# Nanobody Substitutions Against a SpoVG Family Protein

The target is a SpoVG family protein from an Elusimicrobiota bacterium.

Target sequence: MERQKDMLGLETKVRVLREPMAFGSAHLLGFAELVIGGAFVIRDIRILKVGKDGGEAVFVAFPSRRWNGKGEEKKFYDVAFPITAESYRLATASILKAFEEAGAKA

Starting nanobody, numbered sequentially along the chain shown: QVQLVESGGGLVQAGGSLRLSCAASGSTSSLKYVGWYRQAPGKERELVAAIILLGGETYYADSVKGRFTISRDNAKNTVYLQMNSLKPEDTAVYYCAASSRLFIADYWGQGTQVTVSS

Backbone model:
């Protein structure tokens, strides 16, 4: 019996920045685009590095928009992102794998 | 609005343990990130541990890896920092921070003092 296809059908394209940019307690290393099921794309996904030599870790931040509502002027919210822990892990794994591959070709 | 209240700091001997708590209240449903930061006298505030709330991913600074554990209790809107094998170098004011963005602190607690005696 054939193995059932991955539920999400994820493909990732990564763009690595020439120089890391400060991003709070992290550094921005690049951006990703995540294609879902060959049908939807999430763009402006950020790839963040935290830590120093020997202790660095890489994380994925989904696109967010500044909230302009009264009383919450500096709040941000994600506009396209996984809503389950399983889909979050699948999406971030796809993005981080593509990021490692892009860095290896540099 | 989000309010963060830290607790659990104090004086402890080297090798001892403390558990810090960060209780969040207010409009907390949009939070994606909680970080524990510390600031020792004369030093810059540094990130020591963080948790990404949806996926449960964690980060630890090298200086605390293996000794500190961040965790959460979703039912109580509380994030914990278990600090084991404490060293005098861990002495600092510890701050809880939270945000709807990863690794950017929008809300801060008041801080709790941790003092590790030799």
């Amino acid at each position: 019996m054939e193995r059932q296809k991955d539920m999400l059908g994820l493909e990732t394209k990564v763009r690595v920045l020439r120089e890391p940019m400060a991003f709070g307690s992290a550094h921005l290393l690049g951006f990703a685009e995540l294609v879902i099921g060959g049908a939807f794309v999430i763009r402006d996904i950020r790839i963040l590095k935290v830590g120093k030599d020997g202790g660095e870790a890489v994380f994925v931040a989904f696109p967010s928009r500044r909230w302009n509502g009264k009383g919450e002027e500096k709040k941000f919210y994600d506009v396209a992102f996984p809503i389950t822990a399983e889909s979050y892990r699948l999406a971030t794994a796809s993005i981080l794998k593509a990021f490692e591959e892009a860095g290896a070709k540099a | 609005q989000v309010q963060l209240v830290e607790s659990g700091g104090g004086l402890v001997q080297a090798g001892g343990s403390l558990r810090l708590s960060c209780a969040a209240s207010g409009s907390t449903s949009s939070l994606k990130y909680v970080g524990w930061y510390r600031q020792a006298p004369g030093k810059e505030r540094e990130l020591v541990a963080a948790i990404i709330l949806l996926g449960g991913e964690t980060y630890y600074a090298d200086s605390v890896k293996g000794r500190f554990t961040i965790s959460r209790d979703n039912a109580k809107n509380t994030v914990y920092l278990q600090m084991n094998s404490l060293k005098p170098e861990d002495t600092a004011v510890y701050y809880c921070a939270a945000s709807s963005r990863l690794f950017i602190a929008d809300y801060w607690g008041q801080g709790t003092q941790v003092t590790v005696s030799s």

Every structure and every binding outcome described here is computed; none has been measured in a laboratory.

## E57M and R101F

What happens when Glu57 in CDR2 becomes methionine and Arg101 in CDR3 becomes phenylalanine?

This mutant is predicted to bind far more weakly than the starting design, which remains the best design so far. In that design, the binder's Glu57 hydrogen-bonds to and packs against the target's Tyr88, while Arg101 lies against the target's Phe76. With both changed, the model can't place the new side chains reliably. Both substitutions swap a charged side chain for an uncharged one, which may be the trouble, but the pair can't be separated here.

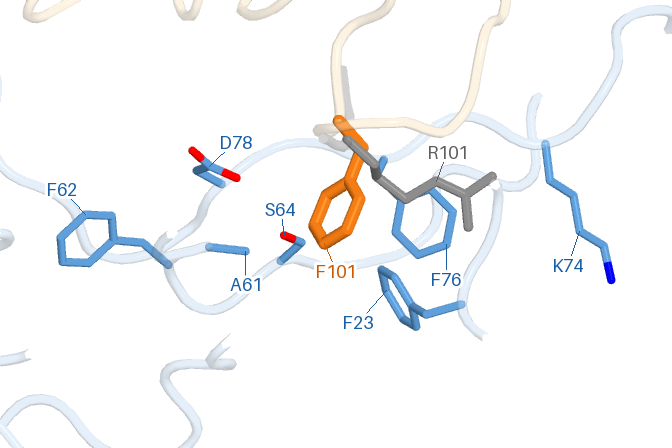
Close-up of R101F, with the old side chain gray, the new one orange and target residues blue, including Phe76 and Asp78. Only one of the repeated predictions is pictured each time, with dashes for its possible hydrogen bonds; the discussion ignores those that don't recur across predictions.

## S100G and L102V

Can two neighboring stretches of CDR3 be trimmed, with Ser100 becoming glycine and Leu102 becoming valine?

Computed binding is about level with the best design so far, which is kept. The binder's Ser100 uses its side chain to hydrogen-bond to the backbone of the target's Phe76. Gly100 has no such side chain, but its backbone pairs with that of target Asp78 instead. Val102 still packs on target Ala61, as Leu102 does. Elsewhere, Glu57 loses its hydrogen bond to Tyr88, while Gln1 and Ser30 pick up contacts. Gains and losses may roughly cancel.

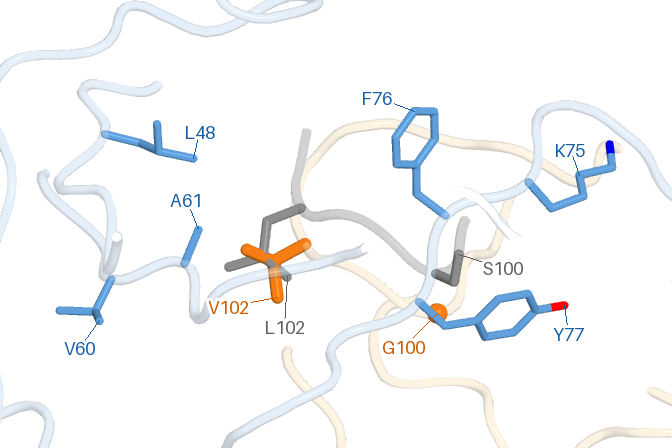
Close-up of S100G and L102V, with target residues including Ala61, Phe76 and Tyr77.

## I52Y and Y59W

Does CDR2 have room for larger aromatics, with Ile52 becoming tyrosine and Tyr59 becoming tryptophan?

The predicted effect is strongly negative, and the best design so far stands. Before the change, the binder's Ile52 packs on the target's Phe59, and the binder's Tyr59 covers Val50, Gly51, Ala57 and Phe59 of the target. Neither replacement settles into a dependable modelled position. Both new side chains are bulkier, so crowding is a fair inference, though this mutant doesn't say which one matters more.

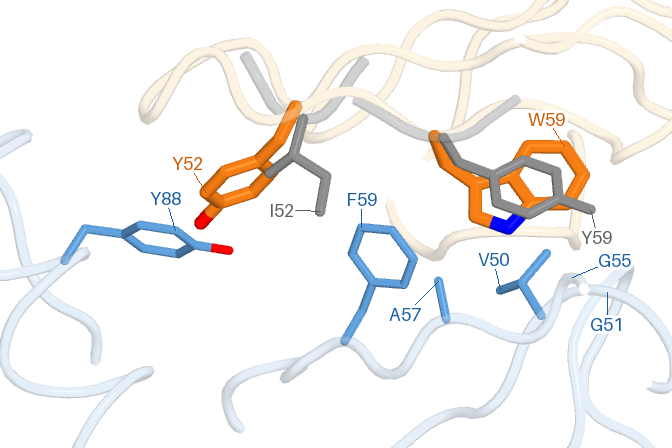
Close-up of I52Y and Y59W, laid onto the earlier design's pose, with target residues including Val50, Ala57 and Phe59.

## F103Y

What does one added hydroxyl do when Phe103 in CDR3 becomes tyrosine?

It is predicted to diminish binding greatly, so the substitution is dropped. The binder's Phe103 packs against Ala26, Val50 and Phe59 of the target, and its backbone hydrogen-bonds with that of target Ser25. Once it is tyrosine, the model loses confidence in the interface. As this is the only change, the cost belongs to it: the added polar group probably sits poorly among such apolar neighbors.

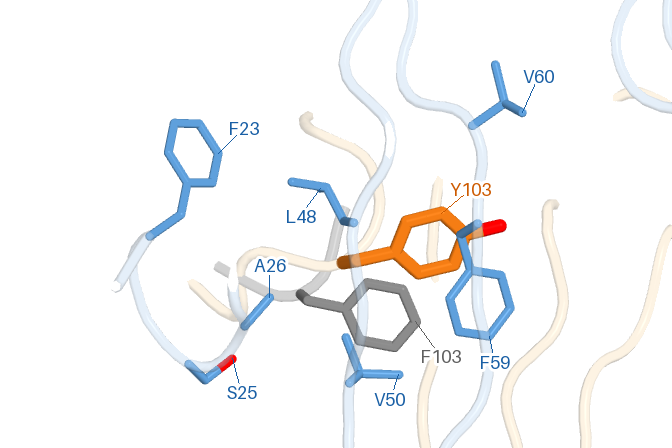
Close-up of F103Y, with target residues including Ser25, Ala26, Val50 and Phe59.

## S100K and R101W

What if CDR3 carries its positive charge one position earlier, with Ser100 becoming lysine and Arg101 becoming tryptophan?

Computed binding goes down sharply, and the best design so far is unchanged. That design has Ser100 hydrogen-bonded to the backbone of target Phe76 and Arg101 packed on the same residue. Neither new side chain gets a trustworthy placement. Both are large, and Lys100 brings a positive charge near the target's own Lys74 and Lys75, which may repel it. The two effects remain tangled.

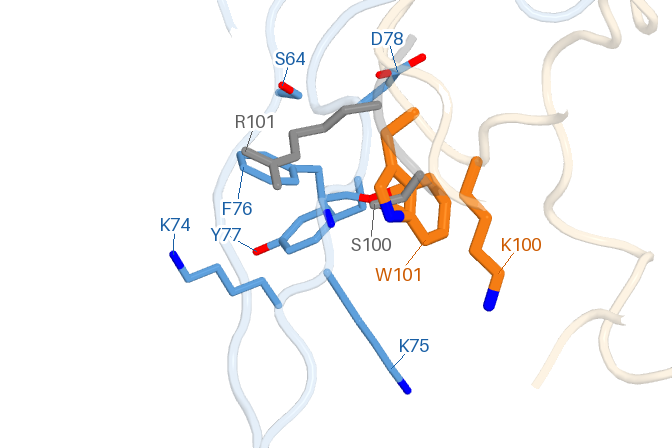
Close-up of S100K and R101W, with target residues including Lys74, Lys75, Phe76 and Asp78.

## G55D

Does it help to give Gly55, in CDR2, an acidic side chain?

No: this mutant is predicted to bind more weakly and isn't carried forward. Gly55 lies only at the fringe of target Tyr88 and Arg89. Asp55 makes more contact, packing on Ala85 and Tyr88 and hydrogen-bonding to Arg89 through its backbone. Yet the binder's Glu57 loses its hydrogen bond to Tyr88. The likely reading is that the new contacts don't repay that loss.

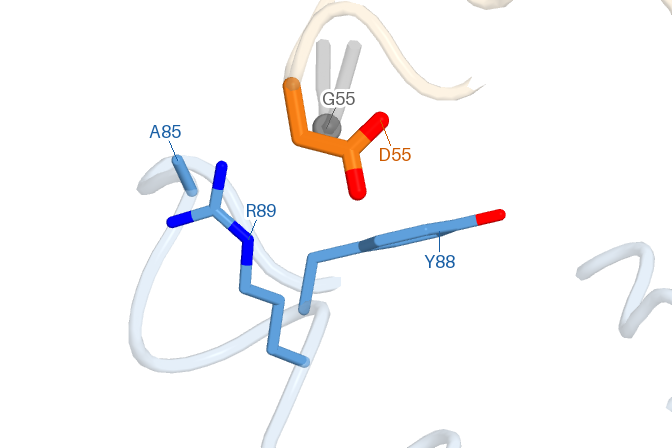
Close-up of G55D, with target residues Ala85, Tyr88 and Arg89.

## Y59F and I104L

Two conservative-looking changes come together: Tyr59 in CDR2 becomes phenylalanine and Ile104 in CDR3 becomes leucine. Are they harmless?

Far from it, according to the model: predicted binding falls steeply, and neither is kept. The binder's Tyr59 spreads over target residues Val50, Gly51, Ala57 and Phe59, and Ile104 packs on target Phe23. Neither replacement can be positioned with confidence. One removes a hydroxyl and the other alters the shape of an aliphatic side chain; nothing here shows which is responsible.

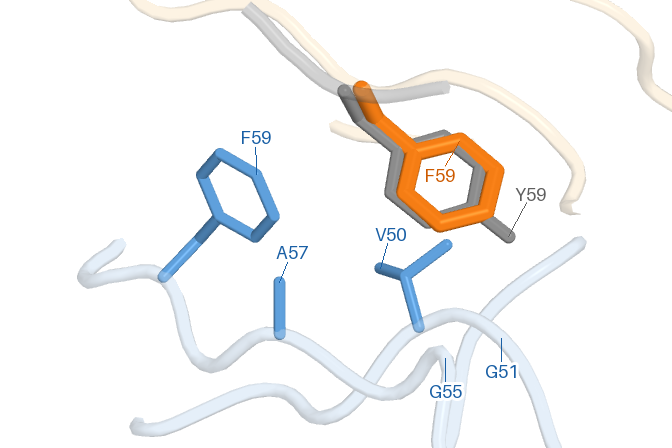
Close-up of Y59F, with target residues including Val50, Gly51, Ala57 and Phe59.

## S30D and F103L

What follows when Ser30 in CDR1 becomes aspartate and Phe103 in CDR3 becomes leucine?

The mutant is predicted to bind much more weakly, leaving the best design so far in place. Ser30 only grazes target Lys75, whereas Phe103 is buried against Ala26, Val50 and Phe59 and pairs with Ser25 through its backbone. The model offers no reliable interface for the double change. Leucine is apolar but lacks the aromatic ring, which may leave that pocket underfilled; a contribution from Asp30 can't be excluded.

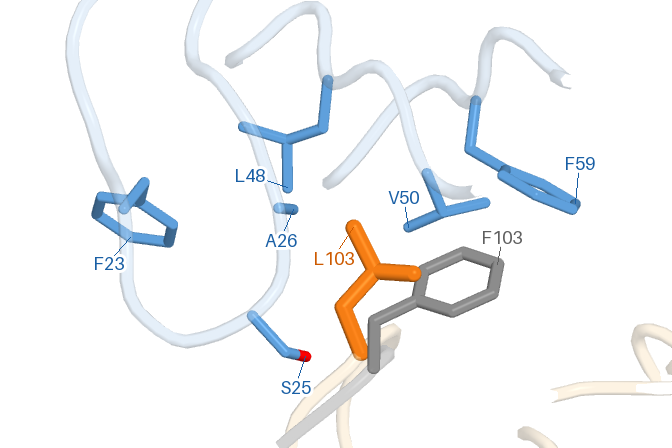
Close-up of F103L, with target residues including Ser25, Ala26, Val50 and Phe59.

## R101L

Can leucine stand in for Arg101 in CDR3 when nothing else changes?

Computed binding goes down, though not drastically, and arginine stays. Both the old and the new side chain pack on target Phe76, so the listed contacts don't explain the drop. Losing the positive charge is one possible cause.

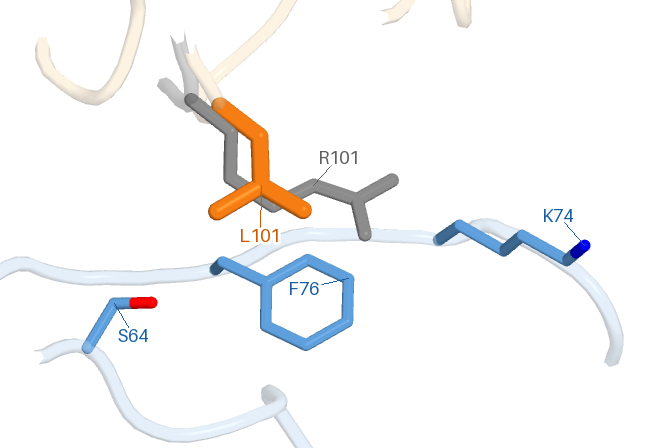
Close-up of R101L, with target residues Ser64, Lys74 and Phe76.

## I52Y

How does tyrosine at position 52 in CDR2 fare by itself?

It is predicted to weaken binding severely, so Ile52 remains. In the best design so far, this isoleucine packs on target Phe59; the tyrosine has no dependable modelled position. The single change is enough to produce a large loss, which means the earlier pairing with Y59W reveals little about tryptophan. The larger, more polar side chain probably doesn't suit the space that isoleucine fills.

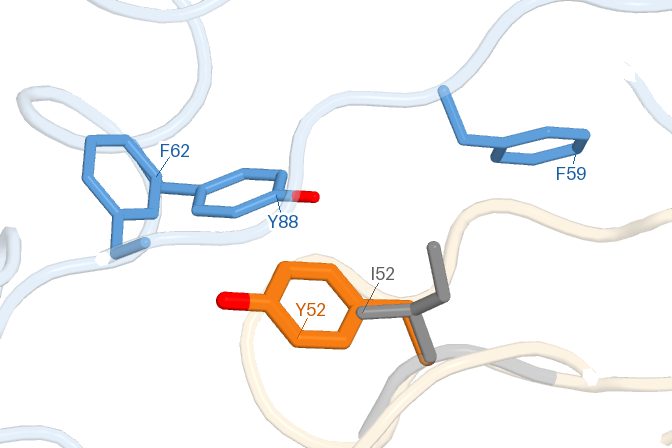
Close-up of I52Y, laid onto the earlier design's pose, with target residues Phe59, Phe62 and Tyr88.

## K32R and T58S

What if Lys32 in CDR1 becomes arginine while Thr58 in CDR2 becomes serine?

This mutant is predicted to bind more tightly and becomes the best design so far, carrying both substitutions forward. Lys32 packs on target Asp78; Arg32 forms a salt bridge with it. Position 58 merely skims target Phe59 before and after. Ser30 now packs on Lys75, Leu54 on Phe81 and Phe103 on Ser25. The pairing of opposite charges at Asp78 is the likeliest source of the gain, but T58S is never tested apart from it.

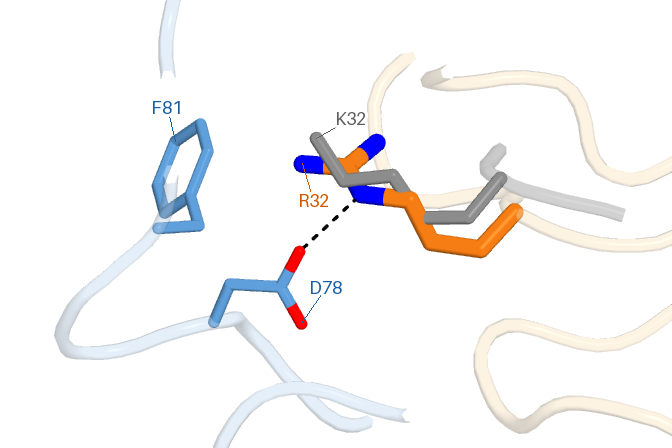
Close-up of K32R, with target residues Asp78 and Phe81.

## A105P

What does a proline do in place of Ala105, late in CDR3?

Predicted binding barely moves, and the best design so far keeps its alanine. Neither residue makes a lasting contact with the target. Around it, Arg32 adds packing on Asp78, while Ser30 lets go of Lys75, and Asp106 and Tyr107 lose their contacts with Lys74. These shifts may simply offset one another.

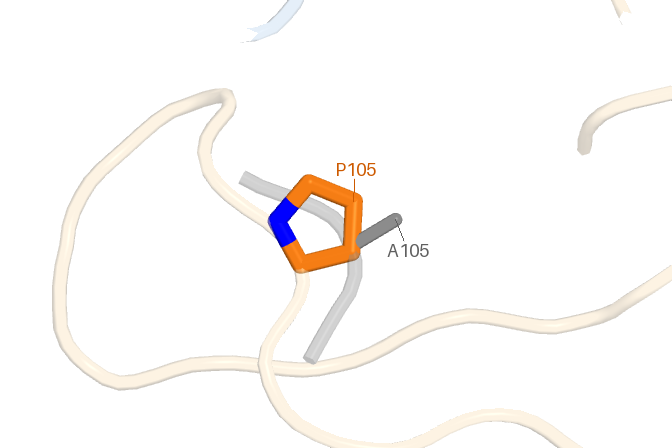
Close-up of A105P, with no target residue close enough to be drawn.

## L53I and A105P

Does the same proline behave differently when Leu53 in CDR2 also becomes isoleucine?

The predicted effect is negative, and neither change is retained. Positions 53 and 105 both lack steady target contacts. Leu54, next door, moves its packing from target Phe81 to Ile83, and the contacts of Ser30 with Lys75 and Asp106 with Lys74 disappear. Since A105P alone is nearly neutral, suspicion falls on L53I or on the combination, perhaps through a disturbed Leu54.

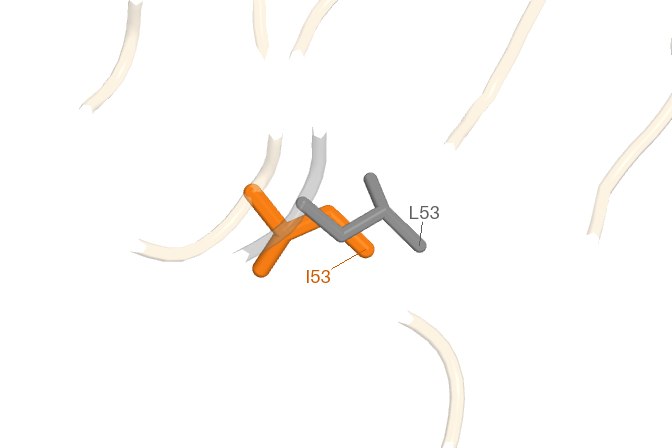
Close-up of L53I, with no target residue close enough to be drawn.

## V34M and A105P

And if the proline is joined by methionine at Val34, in CDR1?

Computed binding drops heavily, so the best design so far is again untouched. Val34 has no steady contact with the target, yet the model can't settle on a believable interface for this mutant. With A105P close to neutral by itself, V34M or the pairing looks responsible. Methionine's greater length may disturb the binder internally, but the contacts don't show it.

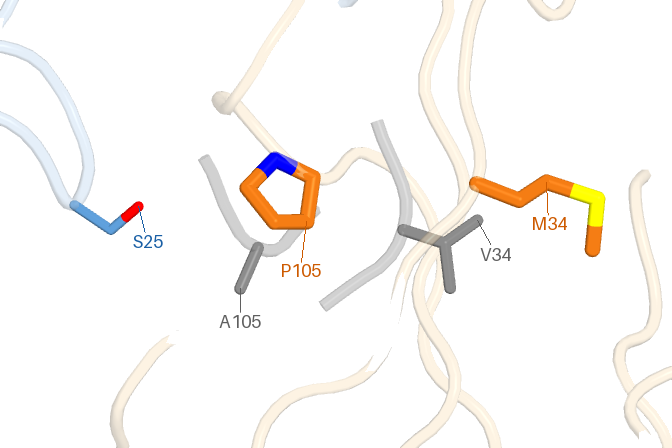
Close-up of V34M and A105P, with target residue Ser25.

## E57Y

Could an aromatic side chain replace Glu57 in CDR2?

The model says no: this mutant is predicted to bind far more weakly and is set aside. In the best design so far, Glu57 packs on target Phe59 and Tyr88 and hydrogen-bonds to Tyr88. Tyr57 can't be placed reliably. Tyrosine is polar but uncharged and much bulkier, so glutamate's charge, its size or both may matter here.

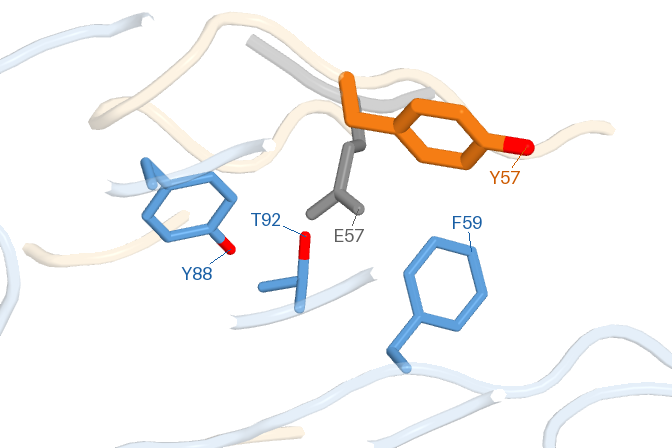
Close-up of E57Y, laid onto the earlier design's pose, with target residues Phe59, Tyr88 and Thr92.

## L54I and S100T

What do two subtle changes do, with Leu54 in CDR2 becoming isoleucine and Ser100 in CDR3 becoming threonine?

Together they are predicted to diminish binding, and both are left behind. Ile54 keeps its packing on target Tyr88 but trades Phe81 for Ile83. Thr100 still hydrogen-bonds to the backbone of Phe76, though it now packs on Tyr77 rather than Phe76. Glu57 also loses its packing on Tyr88, and Phe103 its packing on Ser25. Those losses may account for the result, but not for which substitution causes it.

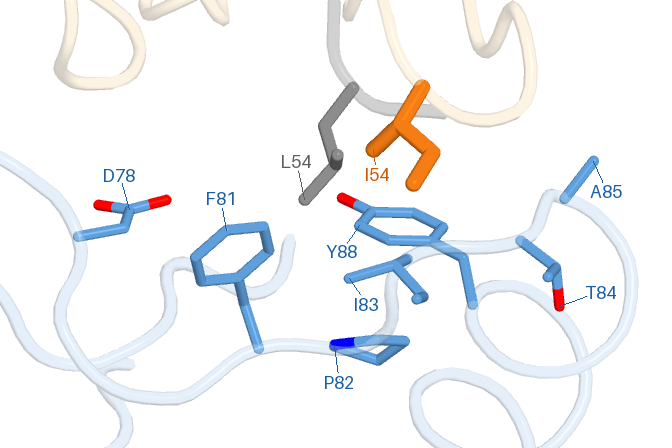
Close-up of L54I, with target residues including Phe81, Ile83 and Tyr88.

## S99G

Does it matter if Ser99, at the start of CDR3, gives up its side chain?

It is predicted to boost binding, and the glycine joins the best design so far. Position 99 has no steady target contact in either form. The differences lie elsewhere: Arg32 adds packing on target Asp78, Tyr37 on Ser25 and Leu102 on Leu48, while Tyr107 loses Lys74. The smaller residue may let nearby parts of the binder sit closer, though this is only an inference.

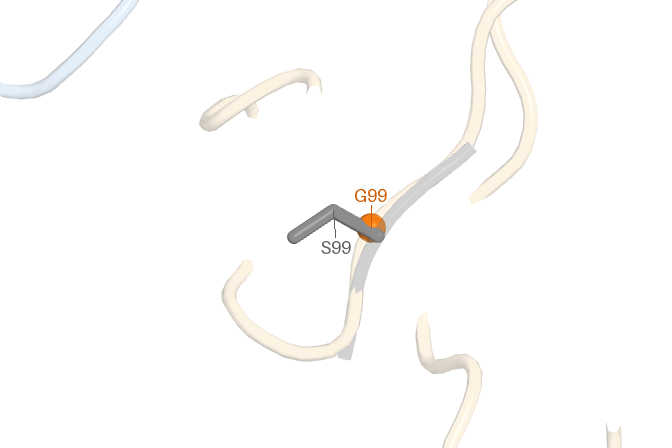
Close-up of S99G, with no target residue close enough to be drawn.

## Y59R

Can Tyr59 in CDR2 be exchanged for a long, charged arginine?

Predicted binding collapses, and tyrosine stays. Tyr59 packs on Val50, Gly51, Ala57 and Phe59 of the target, while the arginine finds no position the model trusts. This change stands alone, so the loss is its own. A positive charge is probably unwelcome on such a largely apolar patch.

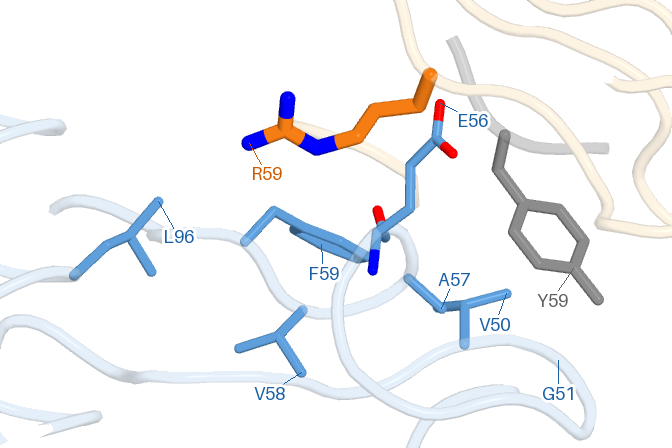
Close-up of Y59R, with target residues including Val50, Gly51, Ala57 and Phe59.

## The best design overall

Which design comes out on top? It is the starting nanobody with K32R, T58S and S99G, and it is predicted to bind far more tightly than the start.

Final nanobody sequence: QVQLVESGGGLVQAGGSLRLSCAASGSTSSLRYVGWYRQAPGKERELVAAIILLGGESYYADSVKGRFTISRDNAKNTVYLQMNSLKPEDTAVYYCAAGSRLFIADYWGQGTQVTVSS

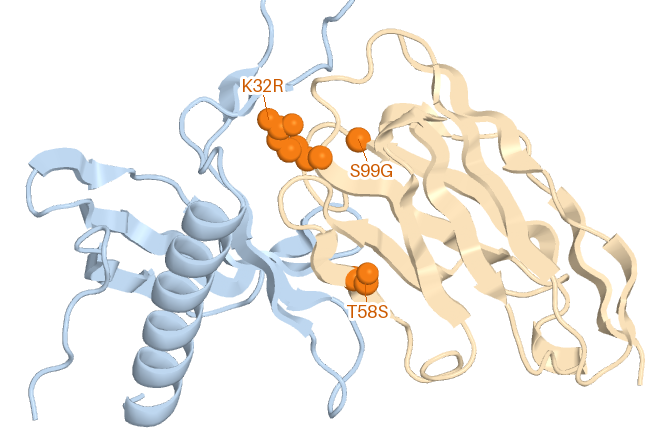
The whole final complex, with the target pale blue, the binder pale orange and the side chains that differ from the start shown as orange spheres.

## What does this target want from a binder?

The predictions favor an apolar, well-fitted center. Phe103 serves the target's Ala26, Val50 and Phe59; tyrosine alone is costly there, and leucine fails in company with S30D. Ile52 suits target Phe59, where tyrosine is strongly disfavored. Tyr59 covers Val50, Gly51, Ala57 and Phe59: arginine is clearly poor, while the evidence against phenylalanine and tryptophan comes only from paired changes. Ile104, against Phe23, is best left alone, though its one replacement was also paired.

Around that center, the predictions favor matched polarity and charge. An arginine at position 32 can pair with the target's acidic Asp78, although its benefit is never separated from T58S. Glutamate at 57 suits Tyr88, and neither methionine nor tyrosine replaces it successfully. Arginine at 101 is preferred over leucine, with phenylalanine and tryptophan failing only in combinations.

Small residues have their place too. Glycine is favored at 99 and preferred to aspartate at 55. Position 100 appears to accept serine or glycine, and 102 leucine or valine. Position 105 tolerates proline without gaining from it.

What should be avoided is extra bulk at 52, added polarity at 103, charge at 59, and the assumption that residues without target contacts are free to change: the mutants containing V34M and L53I both lose predicted binding.